A phenylalanine closed the target chain, presenting an aromatic ring in a loop at one edge of a largely helical site. The target was a retrotransposon Copia-like N-terminal domain-containing protein from the NPAAA clade, and its partner was a helical minibinder of 88 residues. All structures and binding outcomes described here were computational predictions, and none was tested experimentally.

Target sequence: MTRNANAGAIAPPAPPPQDPSQIPENIYYVHPFDGPSSVSVSPVLTHSNYHDWARSMRRALGAKNKFDFVDGTIPVPIPFDPSYKAWSRCNMLVHSWIMNSVKESIAQSIIYLYYSF

Starting binder sequence: DPYSVILMLAQIIFNAIVKKAESKEEAKKEVAKQLEDYARRQGEITDNQKKVIQVILKALEKLLEEKPGQKVTRLDTLSILLVQLANN

A model of the two together, with the target as the first chain:
């Protein structure tokens, strides 16, 4: 009867799964040369250039396939989701790149907002 | 993470612009309600939070005054929010 398991039909073990974030087409991929300081937009955000700055930042993030992290199309994984660490790394890189691209007085206001709200 | 708070606030503003109610006044009321609700999750609304809410509403006003036909993006919203915060 078929309940006697046929051990000869078991396929070999699959190789260990690769981290999907190491595949260049993955939404969480980070190029090896990218880090917190690798992107900045010039001129930095000031009181008078916000439209031009937004266009330049969009291009910079698009070139790194990271625009989706600011346009609301990537859901935040729950902390126990296996993708959470990969998401968090990308999110922190994008934050660093934006912080590199704003005038220091604006960066100080972000810190003020955090402690206020 | 301070930046996560800024992104959340910018998202609230952006959603109000995209889903724009029948009037500018309705959009402002909806955003004010969302911000007050968020602030109350953390306790009673503080004077600093009230000031920040007013800065956010000024950013929304500027975005609502943009020329017709000009598409407002999430980065536009973020940039105006950051500028308004620096002014206050």
């Amino acid at each position: 009867m078929t309940r006697n398991a046929n051990a000869g039909a078991i396929a070999p073990p699959a190789p260990p799964p690769q981290d999907p974030s190491q595949i260049p087409e993955n939404i969480y991929y980070v190029h090896p040369f990218d880090g917190p300081s690798s992107v900045s937009v010039s001129p930095v955000l000031t009181h008078s250039n916000y439209h031009d700055w937004a266009r330049s930042m969009r291009r910079a993030l698009g070139a790194k396939n990271k625009f989706d992290f600011v346009d609301g199309t990537i859901p935040v994984p729950i902390p126990f989701d296996p993708s959470y660490k990969a998401w968090s790394r990308c999110n922190m890189l994008v934050h660093s790149w934006i912080m590199n691209s704003v005038k220091e007085s604006i960066a100080q206001s972000i810190i003020y907002l955090y402690y206020s709200f | 993470d301070p930046y996560s708070v800024i992104l959340m606030l910018a998202q609230i503003i952006f959603n109000a612009i995209v889903k724009k109610a029948e009037s500018k006044e309705e959009a402002k009321k909806e955003v004010a309600k969302q911000l007050e609700d968020y602030a109350r999750r953390q306790g009673e609304i503080t004077d600093n939070q009230k000031k920040v809410i007013q800065v956010i509403l000024k950013a929304l006003e500027k975005l609502l005054e943009e020329k017709p036909g000009q598409k407002v993006t999430r980065l536009d919203t973020l940039s105006i929010l950051l500028v308004q915060l620096a002014n206050n």

In the starting model, binder helices 2 and 3 gathered around that phenylalanine, target F117. Helix 1 lay against target H95, I98, I110 and L113, while helix 4 ran from target V70 past W53 to H47. Each candidate introduced mutations into the baseline, the best binder found up to that point, and was compared with it.

## Candidate 1: positions 48 and 82

N48->D with L82->F was predicted to improve binding. In binder helix 3, D48 kept the hydrogen bond to target Y112 and also rested against that residue. In helix 4, F82 retained target L45 and I110 but lost close contact with I106. The larger ring may have filled this hydrophobic region more fully, although the two mutations could not be separated. Both entered the baseline.

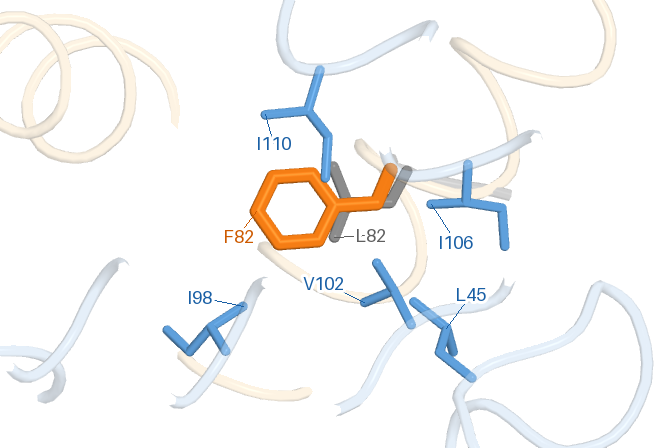
The L82->F mutation beside target L45, I98, V102, I106 and I110, with the old side chain in gray, the new one in orange and target residues in blue. Here and below, any dashes link polar atoms that lie close in one sampled model; a bond that most other predictions lack is treated as absent in the text.

## Candidate 2: positions 7 and 74

Combining L7->F and R74->P was expected to enhance affinity. L7, in binder helix 1, had only grazed the target, whereas F7 reached target H95 and I98. In helix 4, proline gave up the arginine's hydrogen bond to the backbone of target D71, but stayed against V70 and D71 and added F67. Binder L78 and F82 also gained contact with target I98. Broader nonpolar packing plausibly outweighed the lost bond, and both mutations were retained.

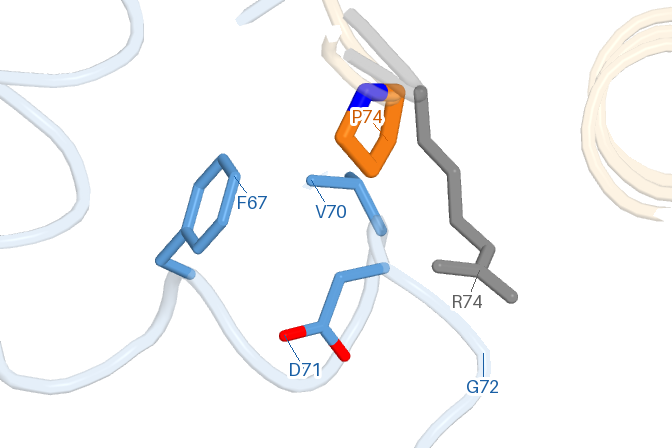
R74->P near target F67, V70, D71 and G72.

## Candidate 3: positions 7, 79 and 82

F7->L, S79->V and F82->L together were predicted to be strongly deleterious. Binder L7 fell short of target H95 and I98. The ring at 82 had by now spanned target L45, I98, M99, V102, I106 and I110, of which leucine held only I110. V79 met the same target residues as the serine, L45, Y50 and W53. Shrinking two hydrophobic side chains probably left the interface underfilled, though the branched valine may also have contributed. The baseline stood.

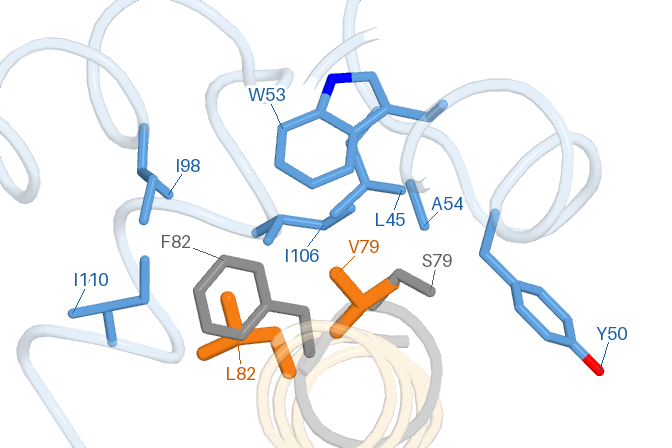
F82->L and S79->V among target L45, Y50, W53, I98, I106 and I110.

## Candidate 4: positions 75 and 82

A large reduction in affinity was expected from L75->E with F82->L. Binder L75, in helix 4, had sat among target A54, M57, R58, F67 and V70. Glutamate lost M57 and V70, and brought a carboxylate into mostly nonpolar surroundings, where the nearby R58 may have offered too little compensation. Leucine at 82 reached only target L45 and I110. Either mutation could have been costly, and neither was kept.

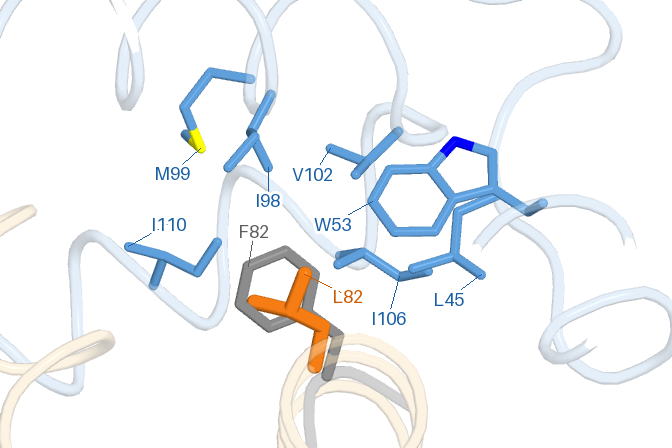
F82->L with target L45, W53, I98, M99, V102, I106 and I110.

## Candidate 5: positions 11, 38 and 52

Q11->D, Y38->I and V52->A were predicted to impair binding severely. Binder Q11 had hydrogen-bonded to the backbone of target G72, Y38 had leaned on target F117, and V52 had touched both L113 and F117. The candidate could not be placed reliably, so its new contacts were unknown. Smaller side chains may have loosened the enclosure of F117, while aspartate would have approached the like-charged target D71. The set was discarded.

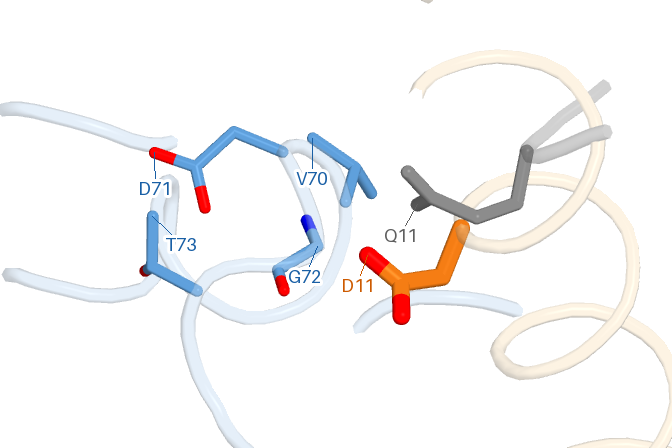
Q11->D near target V70, D71, G72 and T73, with the candidate laid onto the baseline pose.

## Candidate 6: positions 76, 78 and 83

Three mutations in helix 4, D76->E, L78->R and V83->M, were expected to hurt considerably. Binder D76 had been only marginally in contact, but L78 had rested on target I98, and V83 on target H47 and Y50. No dependable binding mode emerged. A charged arginine facing isoleucine was a plausible cause, though not an isolated one, and the baseline was unchanged.

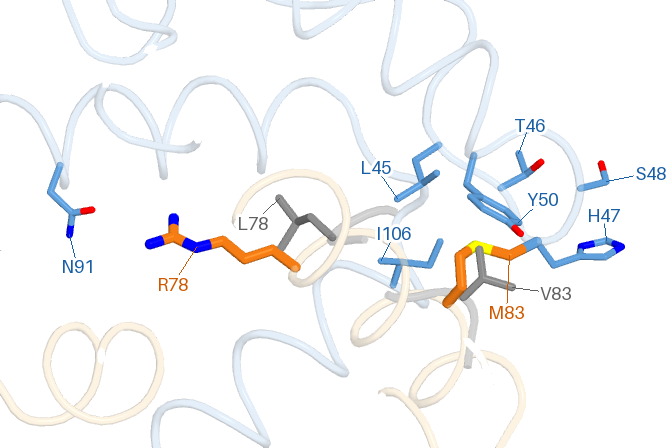
V83->M and L78->R with target L45, H47, Y50, N91 and I106.

## Candidate 7: positions 82 and 85

Pairing F82->Q with L85->F was predicted to be highly deleterious. The binder adopted a different pose, in which Q82 had left the hydrophobic patch for target Y50. Position 85, previously just brushing target S109 and L113, now set its ring against L45, H47, Y50 and I106. A polar amide may have been unable to hold helix 4 in place, or the new ring may have drawn it elsewhere. The pair was not adopted.

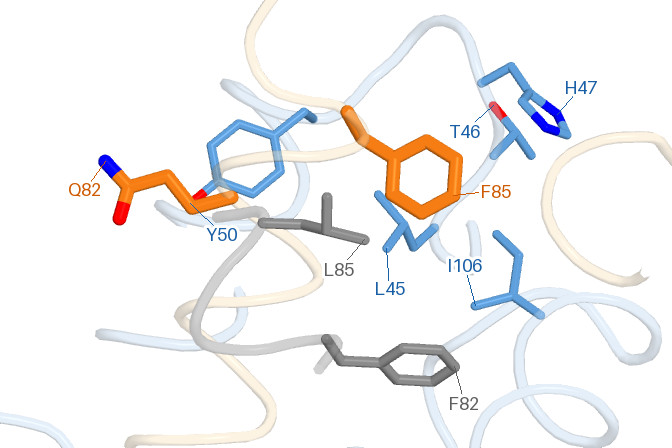
F82->Q and L85->F near target L45, H47, Y50 and I106, with the old binder laid onto the new pose.

## Candidate 8: positions 9 and 14

In helix 1, L9->F and F14->Y were predicted to be beneficial. Binder L9 had contacted target L113 alone, whereas F9 extended to F117 as well, although binder I53 lost its own contact with that ring. Position 14 remained at the fringe of target D71 with either side chain. Aromatic packing at position 9 was therefore the likelier explanation, and both mutations joined the baseline.

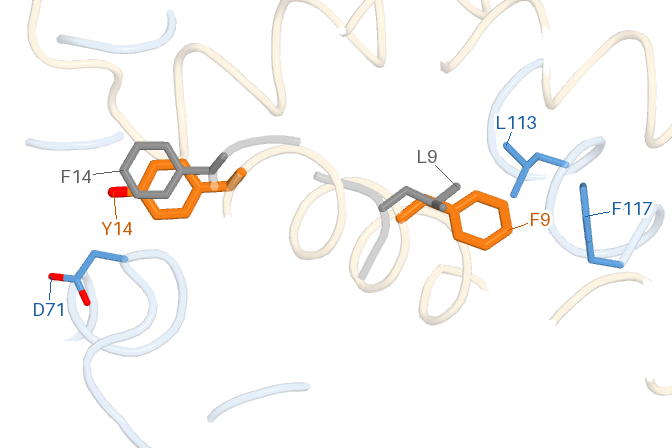
L9->F and F14->Y with target D71, L113 and F117.

## Candidate 9: positions 1 and 5

The combination of D1->N and V5->L was predicted to be neutral. At the binder's N-terminus, asparagine lost the hydrogen bond to target H95. In helix 1, leucine kept target F117 and exchanged L113 for Y114. This edge of the interface appeared to tolerate conservative replacements, unless two opposing effects had cancelled. The baseline kept D1 and V5.

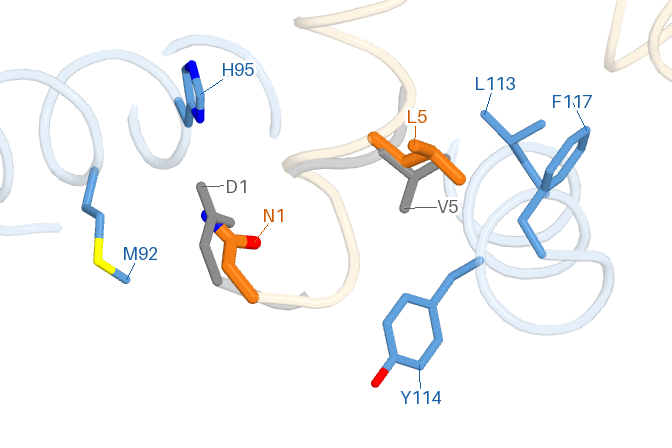
V5->L and D1->N beside target M92, H95, L113, Y114 and F117.

## Candidate 10: positions 2 and 49

P2->I with Q49->F was expected to reduce affinity sharply. Binder P2 had scarcely met target Y114, but Q49, in helix 3, had lain against target F117 and hydrogen-bonded to the backbone of S116. The prediction did not settle on a trustworthy complex. Phenylalanine could not supply that side-chain bond and might have crowded the target's terminus, while removing proline could have altered the start of helix 1. Neither mutation was carried forward.

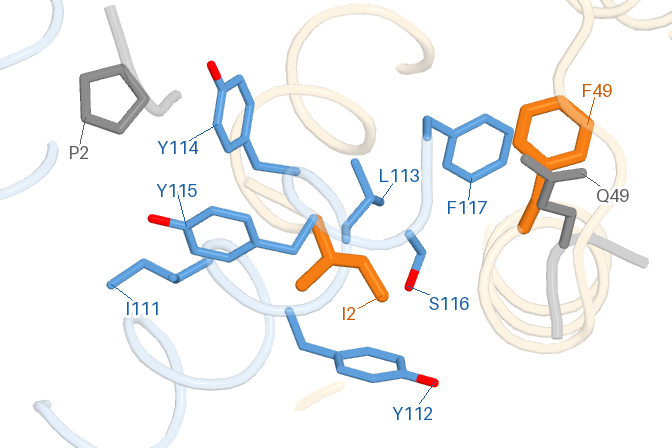
Q49->F and P2->I near target L113, Y114, S116 and F117, with the candidate laid onto the baseline pose.

## Candidate 11: positions 48 and 66

Predicted binding was essentially unaffected by D48->E and E66->R. The longer glutamate at binder position 48 lost the hydrogen bond to target Y112. Position 66, in a binder loop, stayed only loosely associated with target H51 after its charge was reversed. Both positions seemed peripheral, and the baseline remained in place.

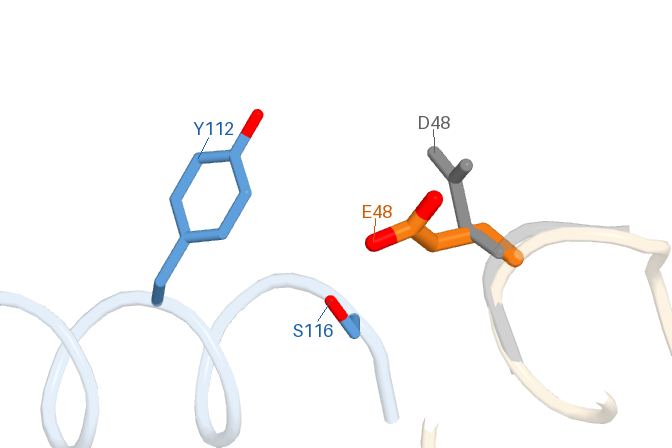
D48->E next to target Y112 and S116.

## Candidate 12: positions 3 and 87

Y3->F and N87->L were jointly predicted to cause a major impairment of binding. Without its hydroxyl, the binder's ring at position 3 kept target M99 but traded I111 for H95. At the end of helix 4, leucine could not replace the hydrogen bond from N87 to target H47. Binder L78 also lost target I98, and F82 lost M99. The polar groups may have helped to position the helices, although their separate roles were unresolved. Both original residues were kept.

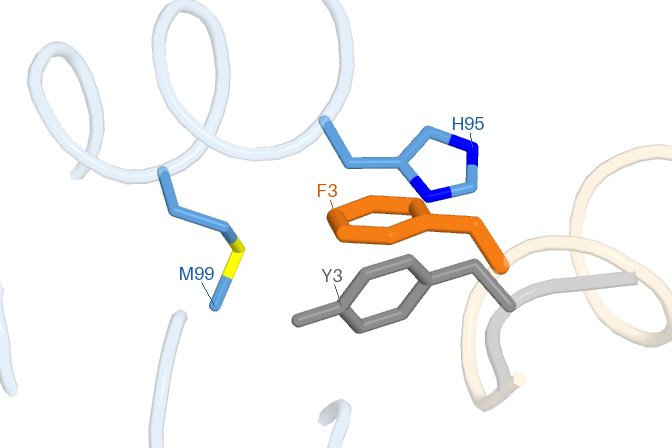
Y3->F beside target H95 and M99, with the old binder laid onto the new pose.

## Candidate 13: positions 14 and 75

Introducing Y14->L and L75->W was expected to hurt substantially. Binder position 14 lost its already faint contact with target D71. W75 remained among target A54, M57, F67 and V70, gaining W53 and losing R58, while binder P74 parted from target F67 and binder F7 from target I98. The indole may have been too bulky for this recess, but the contacts alone did not explain so large a penalty. The candidate was set aside.

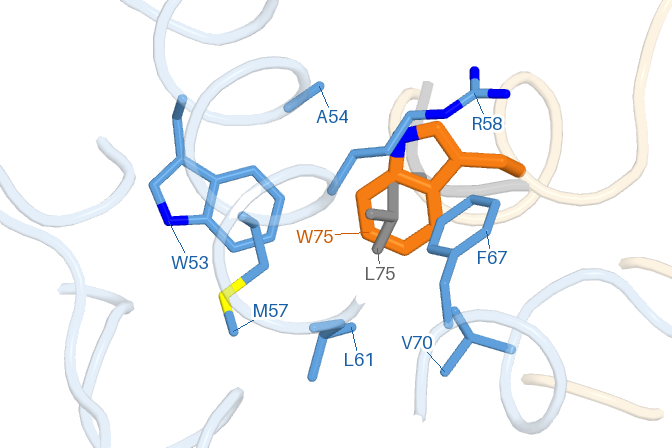
L75->W among target W53, A54, M57, R58, L61, F67 and V70.

## Candidate 14: positions 9 and 74

F9->V together with P74->Q was predicted to be deleterious. The short valine lost target F117 and hardly reached L113, and binder A39 and V52 also lost contacts in that corner. Glutamine at 74 kept target V70 and D71 but not F67. Each replacement removed nonpolar packing, which probably accounted for the decline. The baseline retained F9 and P74.

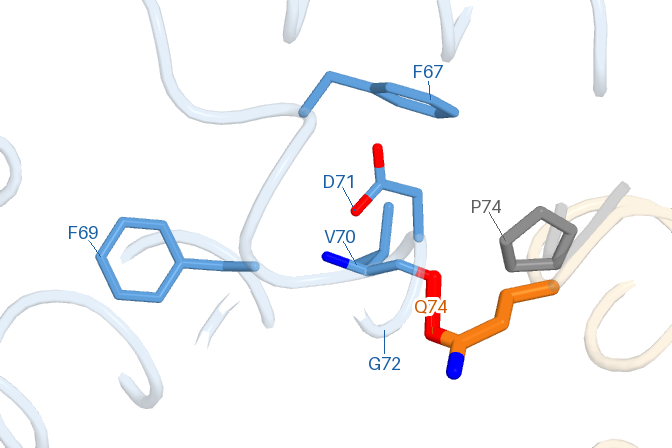
P74->Q with target F67, F69, V70, D71 and G72.

## Candidate 15: positions 75 and 87

L75->E with N87->R was expected to reduce affinity markedly. The mutations removed the binder leucine seated against target M57, F67 and V70, along with the asparagine bonded to target H47, and no credible pose was obtained. As in candidate 4, burying a carboxylate at 75 was a likely liability, though it was again accompanied by another mutation. Neither was retained.

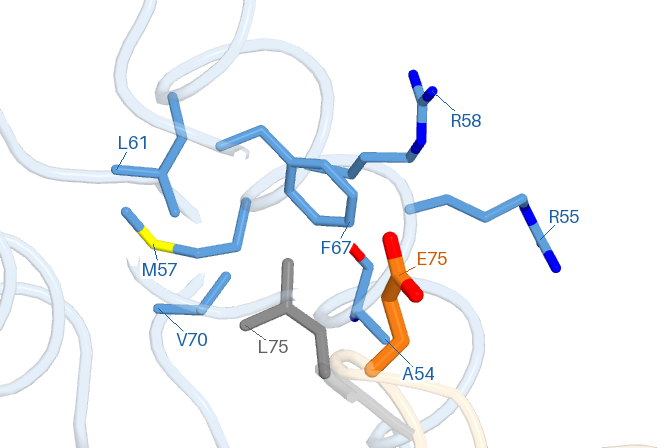
L75->E near target A54, M57, R58, F67 and V70, with the candidate laid onto the baseline pose.

## Candidate 16: positions 52, 79 and 82

V52->I, S79->G and F82->M were predicted to improve binding. Binder I52 kept target L113 and F117, and its neighbour I53 regained F117. Glycine at 79 gave up the serine's packing and its hydrogen bond to the backbone of target Y50. M82 lost target I98 and M99, kept L45, V102, I106 and I110, and gained W53, which binder L75 now also reached. Removing the side chain at 79 may have let helix 4 and the flexible methionine settle closer to W53. All three mutations were carried forward.

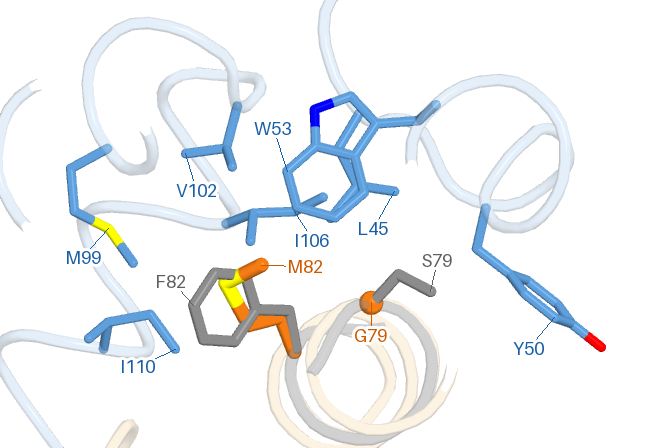
F82->M and S79->G among target L45, Y50, W53, V102, I106 and I110.

## Candidate 17: positions 5 and 82

Applying V5->L and M82->F was expected to hurt binding. Binder L5 exchanged target Y114 for F117, and F82 recovered target I98 and M99 at the expense of W53. The hydrogen bond from binder Q42 to the backbone of target F117 also disappeared. Since V5->L had been part of a neutral pair in candidate 9, the result suggested that methionine suited position 82 better alongside G79. The baseline was left as it was.

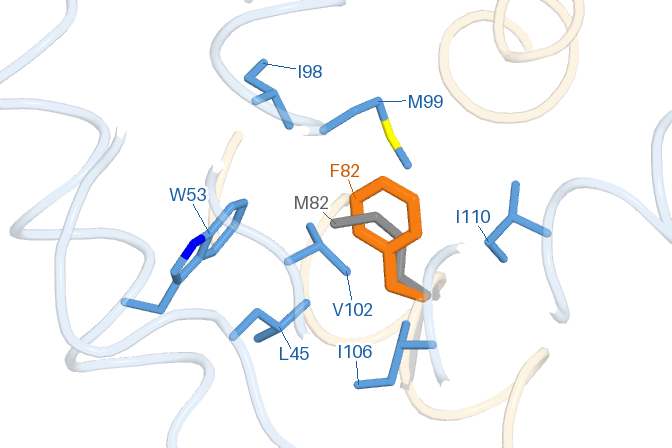
M82->F with target L45, W53, I98, M99, V102, I106 and I110.

## Candidate 18: positions 39, 74 and 76

A39->I, P74->G and D76->L were predicted to be severely deleterious. Binder A39 had fitted against target F117, P74 had rested on target D71, and D76 had hydrogen-bonded to target H51. The candidate's placement was too uncertain to reveal new contacts. Crowding at F117, a more flexible start to helix 4 and the loss of a polar partner were all possible causes. None of the mutations was kept.

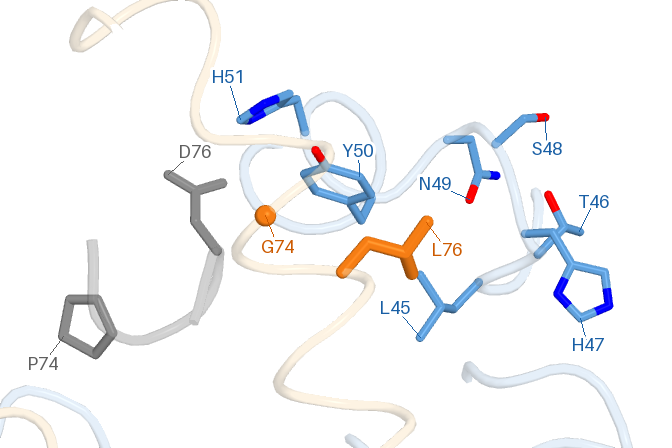
D76->L and P74->G with target L45, H47, Y50 and H51, with the candidate laid onto the baseline pose.

## The resulting design

Candidate 16 was the best design overall, with a confidently modelled interface and far better predicted binding than the starting binder. It carried L7->F, L9->F, F14->Y, N48->D, V52->I, R74->P, S79->G and L82->M.

Final binder sequence: DPYSVIFMFAQIIYNAIVKKAESKEEAKKEVAKQLEDYARRQGEITDDQKKIIQVILKALEKLLEEKPGQKVTPLDTLGILMVQLANN

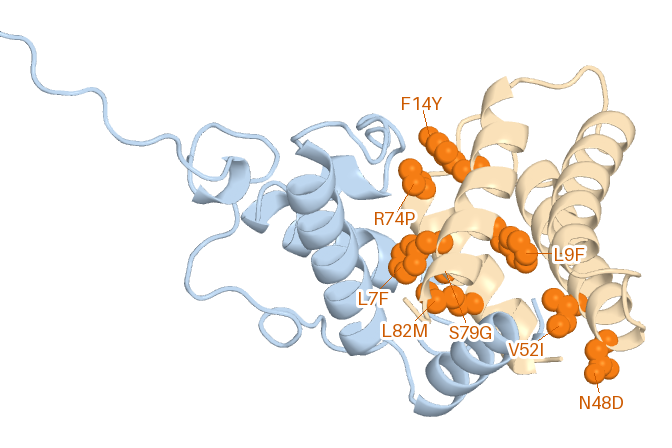
The final complex, with the target in pale blue, the binder in pale orange and the side chains that differ from the start as orange spheres.

The predictions favored well-fitted hydrophobic packing in three regions, though every preference was inferred from mutations made in combination. In helix 4, they favored proline at 74, leucine at 75 against target M57, F67 and V70, and leucine at 78 against target I98. Position 82 called for a long or large nonpolar side chain facing target L45, I106 and I110, best supplied by methionine accompanied by glycine at 79. In helix 1, aromatic residues were preferred at 3 and 7, against target H95 and M99. Around target L113 and F117, the favored arrangement combined binder F9 and I52 with Y38, a small A39 and Q49.

At the rim, the predictions favored keeping the hydrogen bonds from binder Q49 to the backbone of target S116, from D76 to target H51 and from N87 to target H47, whereas binder positions 1, 48 and 66 appeared more tolerant. They disfavored charge at 75 or 78, tryptophan at 75, glutamine or leucine at 82, and smaller side chains in place of the rings at 7 and 9.